Target, an HTH AsnC-type domain-containing protein from Eubacteriales: MDEIDEKLLNMIKGNARMTYQEMGNALGMTRMAAKKRVKKLEEAGIIRGYNTTIYREDEVTMMIDITTTPESFEKVLEYVSTRTAFVRQIFRTTKENHIHIVAASTDISDLKYLLKMIQKSCGEEIEHFSCHAVTEIIKDVYGGVRYDKEQRKIRTNQKDI

Starting nanobody: EVQLQASGGGLVQAGGSLRLSCAASGSIRGIVYSAWYRQSPGKERELVAKSFYGDPSYADSVKGRFTISNDAAKNTVDLQMNSLKPEDTAVYYCNALLALKSSGSYTITRVWGQGTQVTVSS

Structure prediction before any mutation:
Amino acid sequence: MDEIDEKLLNMIKGNARMTYQEMGNALGMTRMAAKKRVKKLEEAGIIRGYNTTIYREDEVTMMIDITTTPESFEKVLEYVSTRTAFVRQIFRTTKENHIHIVAASTDISDLKYLLKMIQKSCGEEIEHFSCHAVTEIIKDVYGGVRYDKEQRKIRTNQKDI
Amino acid sequence: EVQLQASGGGLVQAGGSLRLSCAASGSIRGIVYSAWYRQSPGKERELVAKSFYGDPSYADSVKGRFTISNDAAKNTVDLQMNSLKPEDTAVYYCNALLALKSSGSYTITRVWGQGTQVTVSS
């Protein structure tokens, strides 16, 4: 992968709808040469996919933390990884036997059901379980939410008064 | 701090009955999952009965003789043991997932009770 490929990847990171002609113009090459480079990056698995960021009114995000017994960690991890319509992200962390889950839905009852099913299916394996609803998304680079310093000042001043 | 306190053990003759009780104390909303285990000398701890929101399950060796039940008003988990046999002699331990009272979060933690001795004489 050369310097031209790196520039191409940086350009499409912010604009997945960029045309091959636009890429060619920006990089000083033809449309077909740009297309050939993109196809090569796709075939190599460097470009894994193309996504959109979507705003949904009334969407609730929930953070779920599970600590398991050592012997049951893989069982619980498989359960939450395979049965989860509302789960967006799952992380194993540096805390022992710990799984961090980010889930979201426009219907809070879906998230309540998810919590209940984890407890029902994995109750014998859980040492500790907690969740927190997200009340505000401050910054989400991949979700298209930028930090707004001016809006933050307005909100902070209202709470302080 | 949350705790489980087991009670009700003792000495009983074969064919008799005992009721074990396990009381949850502290700032809790309720009991999500509960279980009774037992351990005989020289053996590993074994699951006897479990319950998730009142849906019980039993080890084969105690089916039809033991009944697990929850009392949400008292925050207790009980094990009614009938038709006791010498083979039921063991230290019995309760275990639960307790939902905690807390602001801003929903938290569940596993707690073990201290053991209570059951001795069944022939």

The site comprised a helical stretch of the target (Lys116 to Glu125), loop residue Ile126 and a strand (Glu127 to His132). The nanobody's CDR3 paired with the strand through backbone hydrogen bonds, while CDR1 and CDR2 faced the helical stretch. Residues are numbered sequentially along each chain, not by an antibody scheme. All structures and binding outcomes were computed, not measured.

## Mutant 1

Under R110F, predicted affinity for the target fell sharply, and no reliable pose emerged. The binder's CDR3 residue Arg110 had hydrogen-bonded to the backbone of target Gly123, Glu124 and Ile126, and paired backbone to backbone with Glu127. Phenylalanine has no side-chain donors, a likely reason for the loss.

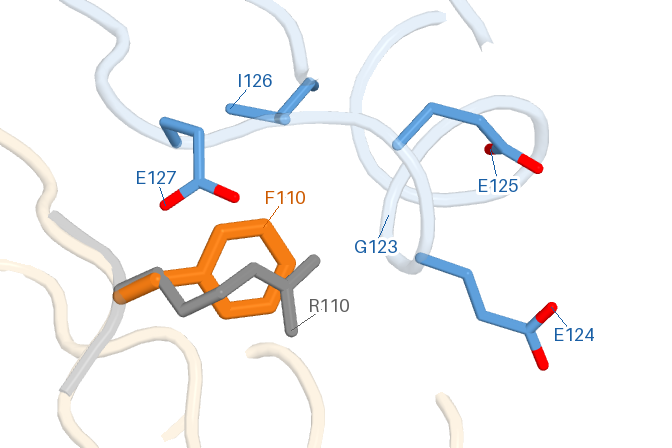
R110F overlaid on the earlier pose near target Gly123 to Glu127, with the old side chain gray, the new one orange and the target blue. Here and below, any dashes link polar atoms that lie close in one sampled model; the text counts only contacts that most of the models share.

## Mutant 2

With K50R+R110V, the complex was predicted to form far less readily, and its geometry was uncertain. Binder Lys50, in CDR2, had formed a salt bridge with target Glu124. Arginine kept that charge, whereas valine removed the donors at 110, making it the likelier, though unproven, cause.

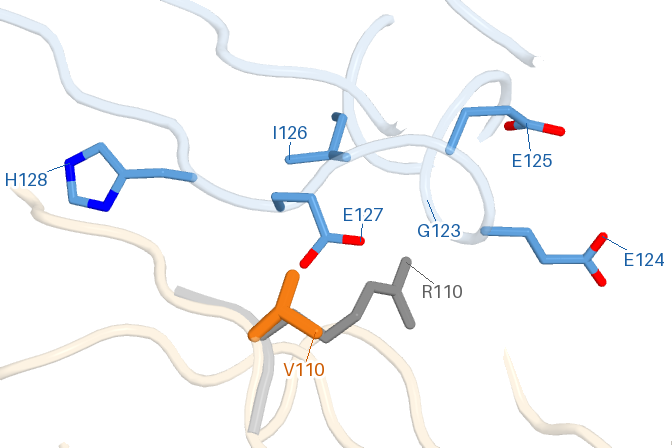
R110V overlaid on the earlier pose near target Gly123 to His128.

## Mutant 3

Of the working design and G104Y+Y106F, the better predicted binder was the working design, by far. In CDR3, Gly104 had grazed target His132, and Tyr106 had hydrogen-bonded to target Gln119. Without a dependable pose, the added bulk and the missing hydroxyl could not be told apart.

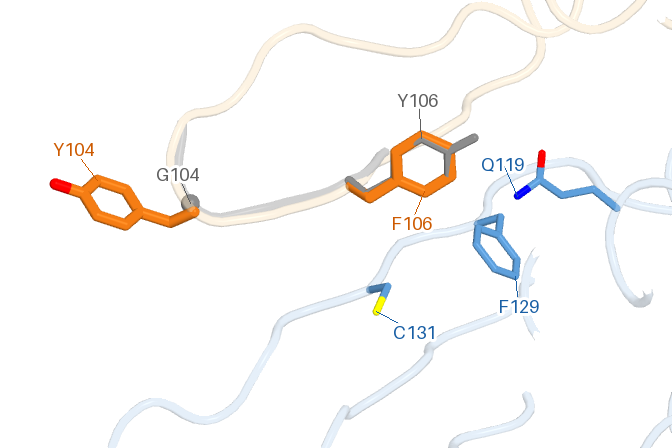
G104Y+Y106F with target Gln119, Phe129 and Cys131.

## Mutant 4

Given Y33F+T107G, predicted binding dropped steeply, leaving no trustworthy pose. The swaps removed the CDR1 hydroxyl that bonded to target Glu124 and the CDR3 side chain that lay against target Ser130. Glycine may also have loosened the paired strand, but neither swap was isolated.

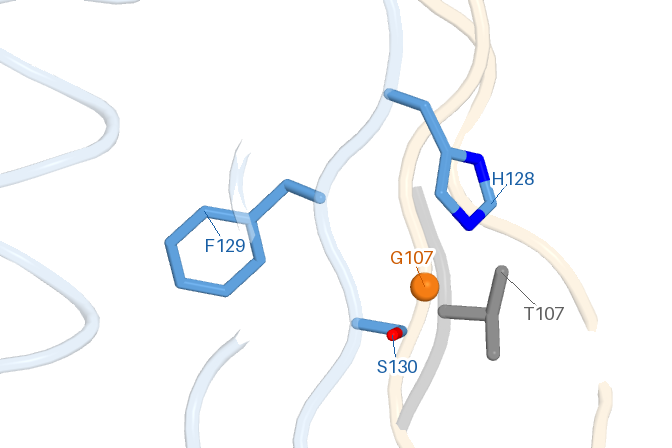
T107G with target His128, Phe129 and Ser130.

## Mutant 5

After G104A, the binder was expected to bind more loosely. Alanine brushed target His132 much as glycine had, but binder Tyr106 lost its hydrogen bond to Gln119. The loop may have depended on glycine's backbone freedom to position that tyrosine.

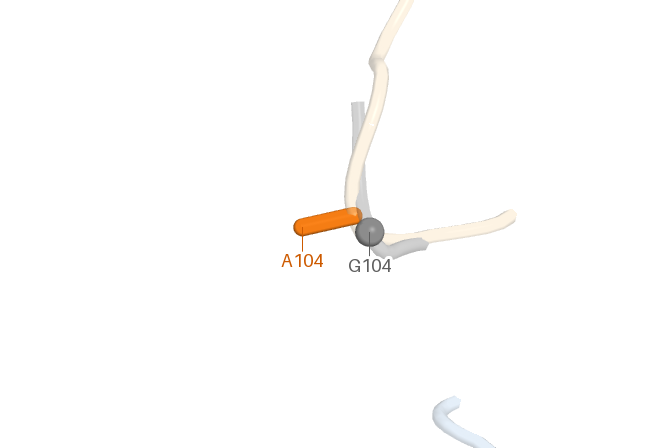
G104A, with no target residue near enough to be drawn.

## Mutant 6

Under R110K, computed affinity went far down, and the binder could not be placed with confidence. Positive charge alone was evidently insufficient. Arginine's flat guanidinium group can donate to several backbone carbonyls at the end of a helix, an arrangement lysine's single amine probably could not match.

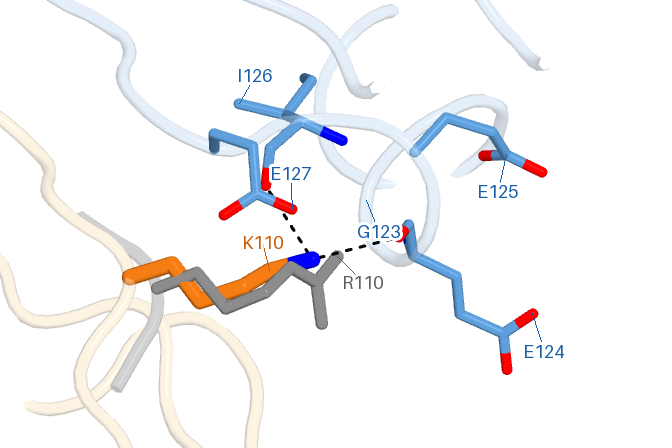
R110K with target Gly123 to Glu127.

## Mutant 7

With R110G, the modelled complex formed much less readily and had no well-defined pose. Glycine could in principle still pair with the backbone of target Glu127, so the result again pointed to the arginine side chain.

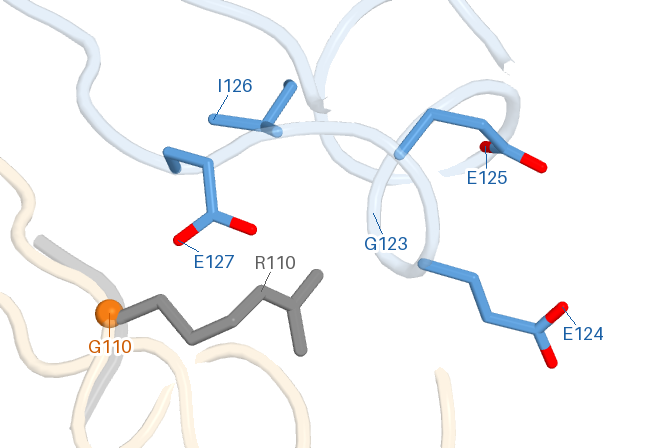
R110G overlaid on the earlier pose near target Gly123 to Glu127.

## Mutant 8

Between the working design and Y106F, the prediction favored the working design. Phenylalanine still rested against target Gln119, Phe129 and Cys131 and kept the backbone bond to Cys131. Only the hydrogen bond to Gln119 disappeared, suggesting that the hydroxyl mattered. The loss was milder than when G104Y had accompanied this swap.

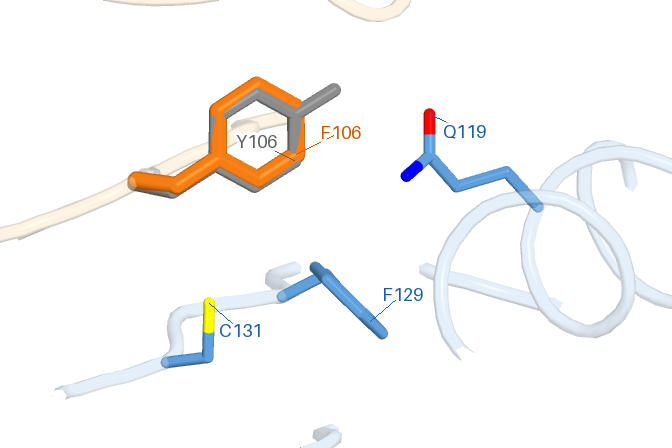
Y106F with target Gln119, Phe129 and Cys131.

## Mutant 9

Given Y53F+L97I, predicted binding fell heavily, with no credible pose. Binder Tyr53, in CDR2, had only skimmed target Gln119, while Leu97, in CDR3, had nestled against Gly123 and Ile126. Isoleucine branches closer to the backbone and may have fitted poorly, although the swaps were not separated.

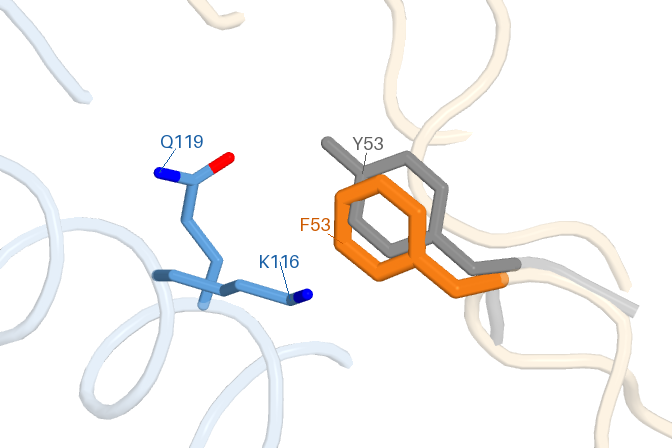
Y53F overlaid on the earlier pose near target Lys116 and Gln119.

## Mutant 10

After K50N+F52Q, the binder was predicted to hold more loosely. Asn50 offered target Glu124 a neutral hydrogen bond in place of a salt bridge. Binder Phe52 had covered Gln119 and Lys120, whereas glutamine made only glancing contact with Lys120, Ser121 and Gly123. Either change in CDR2 could have been responsible.

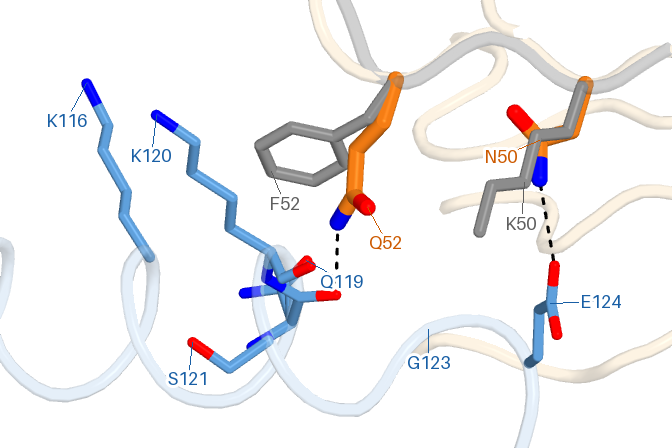
K50N+F52Q with target Lys116, Gln119 to Ser121, Gly123 and Glu124.

## Mutant 11

Under L97Y, predicted affinity declined sharply, and the pose became unreliable. The space that leucine had filled beside target Gly123 and Ile126 was probably unsuited to a larger, rigid ring with a polar tip.

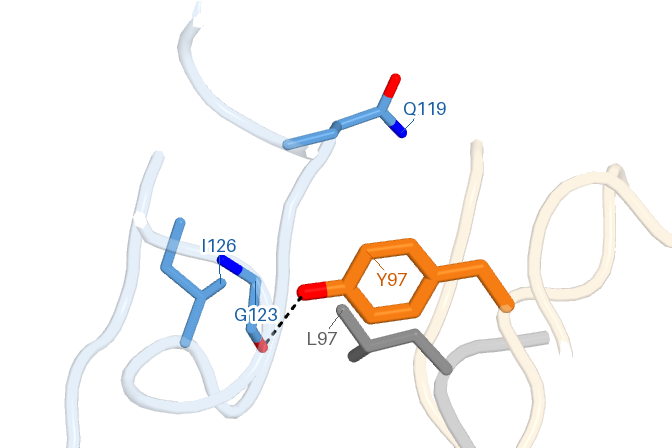
L97Y with target Gln119, Gly123 and Ile126.

## Mutant 12

With I108L, the complex was predicted to form more readily, and this mutant became the working design. Like isoleucine, leucine lay against target Gln119 and Phe129 and paired with the Phe129 backbone, but it added a backbone hydrogen bond to His128. Contact with target Gly123 also passed from binder Leu97 to Tyr33. Moving the side-chain branch outward may have let CDR3 settle better along the strand.

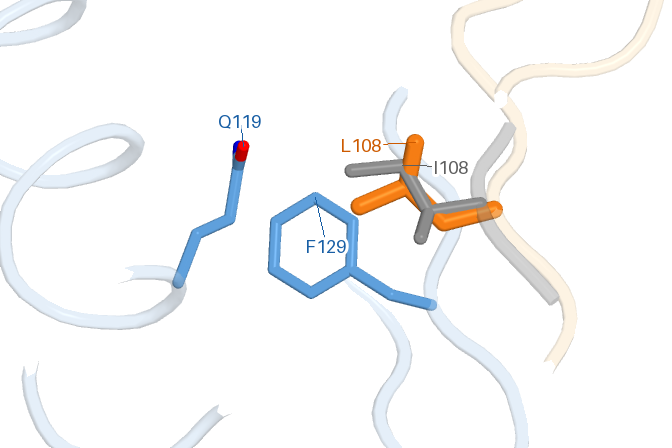
I108L with target Gln119 and Phe129.

## Mutant 13

Of the new working design and its Y33Q+R110L mutant, the working design was by far the better predicted binder. The mutant, which had no convincing pose, lacked both the ring against target Gly123 and Glu124 and the arginine's bonds to the target backbone. Earlier swaps at 110 suggested that the latter loss could have sufficed.

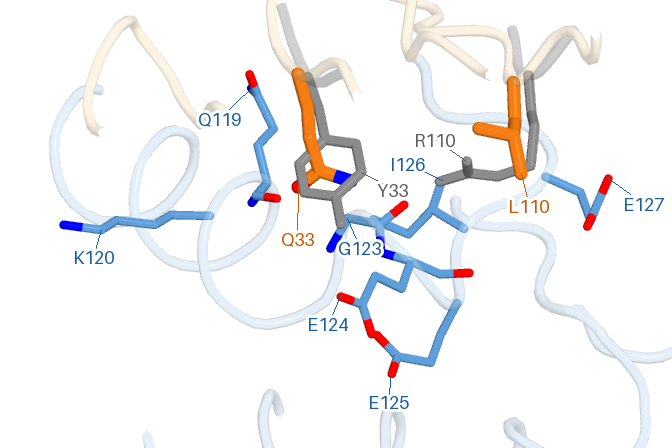
Y33Q+R110L overlaid on the earlier pose near target Gln119, Lys120 and Gly123 to Glu127.

## Mutant 14

Given V32I+Y106V, computed binding dropped. Val106 kept the backbone bond to target Cys131 but lost tyrosine's packing and its hydrogen bond to Gln119. In CDR1, Ile32 touched Gln119 more lightly than valine had. Binder Tyr33 and Phe52 also lost contact with Gly123 and Lys116, respectively. The thinner interface plausibly explained the decline, though neither swap was tested alone.

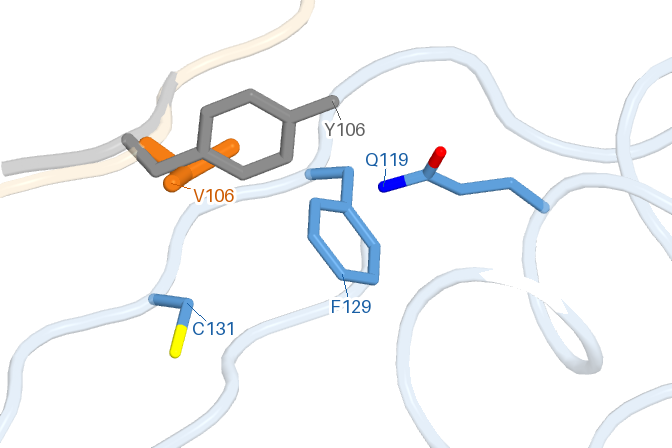
Y106V with target Gln119, Phe129 and Cys131.

## Mutant 15

After D55N+L108N, a looser hold was expected. Position 55, in CDR2, lost its faint contact with target Lys120. Asn108 gained a hydrogen bond to Gln119 and stayed paired with Phe129, but gave up leucine's packing and the bond to His128. A polar group seemed a poor trade here, although D55N may have contributed.

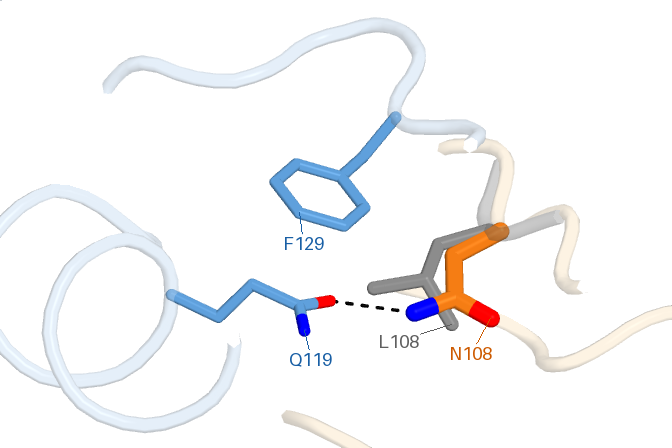
L108N with target Gln119 and Phe129.

## Mutant 16

Under Y33F+Y53D, predicted affinity went up, and both swaps were kept. Asp53 replaced a marginal contact with target Gln119 by a salt bridge to Lys116. Phe33 lost the hydrogen bond to Glu124 but still lay against it and Gly123, and binder Leu97 regained contact with Gly123. The new charge pair was a plausible source of the gain, but was not isolated. That Y33F was tolerated here cast suspicion on T107G in mutant 4, although the backgrounds differed.

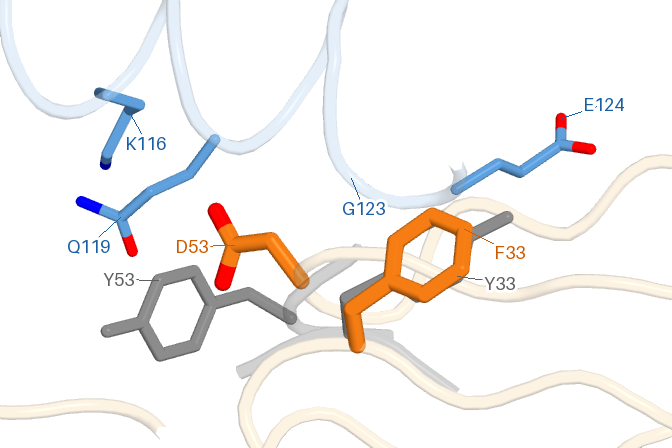
Y33F+Y53D with target Lys116, Gln119, Gly123 and Glu124.

## Final design

The best design carried Y33F+Y53D+I108L. It was predicted to bind far better than the starting nanobody, with moderate confidence in the modelled interface.

Final sequence: EVQLQASGGGLVQAGGSLRLSCAASGSIRGIVFSAWYRQSPGKERELVAKSFDGDPSYADSVKGRFTISNDAAKNTVDLQMNSLKPEDTAVYYCNALLALKSSGSYTLTRVWGQGTQVTVSS

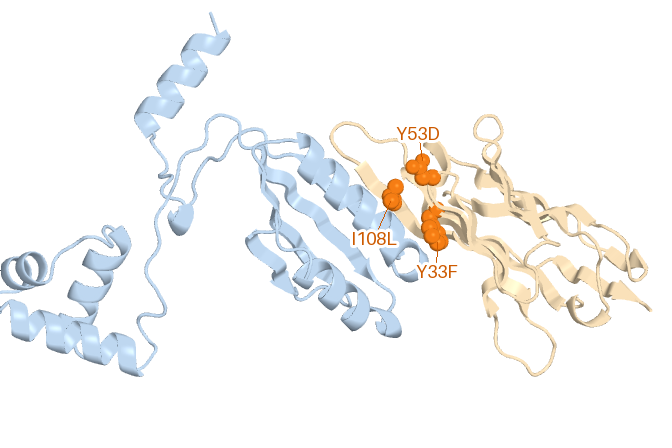
The final complex, with the target pale blue, the binder pale orange and side chains that differ from the start as orange spheres.

Along the target's strand, the predictions favored a CDR3 paired with the backbone of Glu127, Phe129 and Cys131. Binder position 110 needed arginine to bond to the backbone around Gly123 and Ile126. Tyrosine suited 106, supplying both a ring and a hydroxyl for Gln119, and leucine suited 97 and 108. Along the helix, the best design paired Lys50 with target Glu124 and Asp53 with target Lys116, and placed aromatic rings at 33 and 52, though these choices were tested only in combinations.

The predictions disfavored every replacement tried for Arg110, even lysine, as well as a side chain at 104, tyrosine at 97 and loss of the hydroxyl at 106. Less directly, they argued against glycine at 107 and polar side chains at 52 and 108.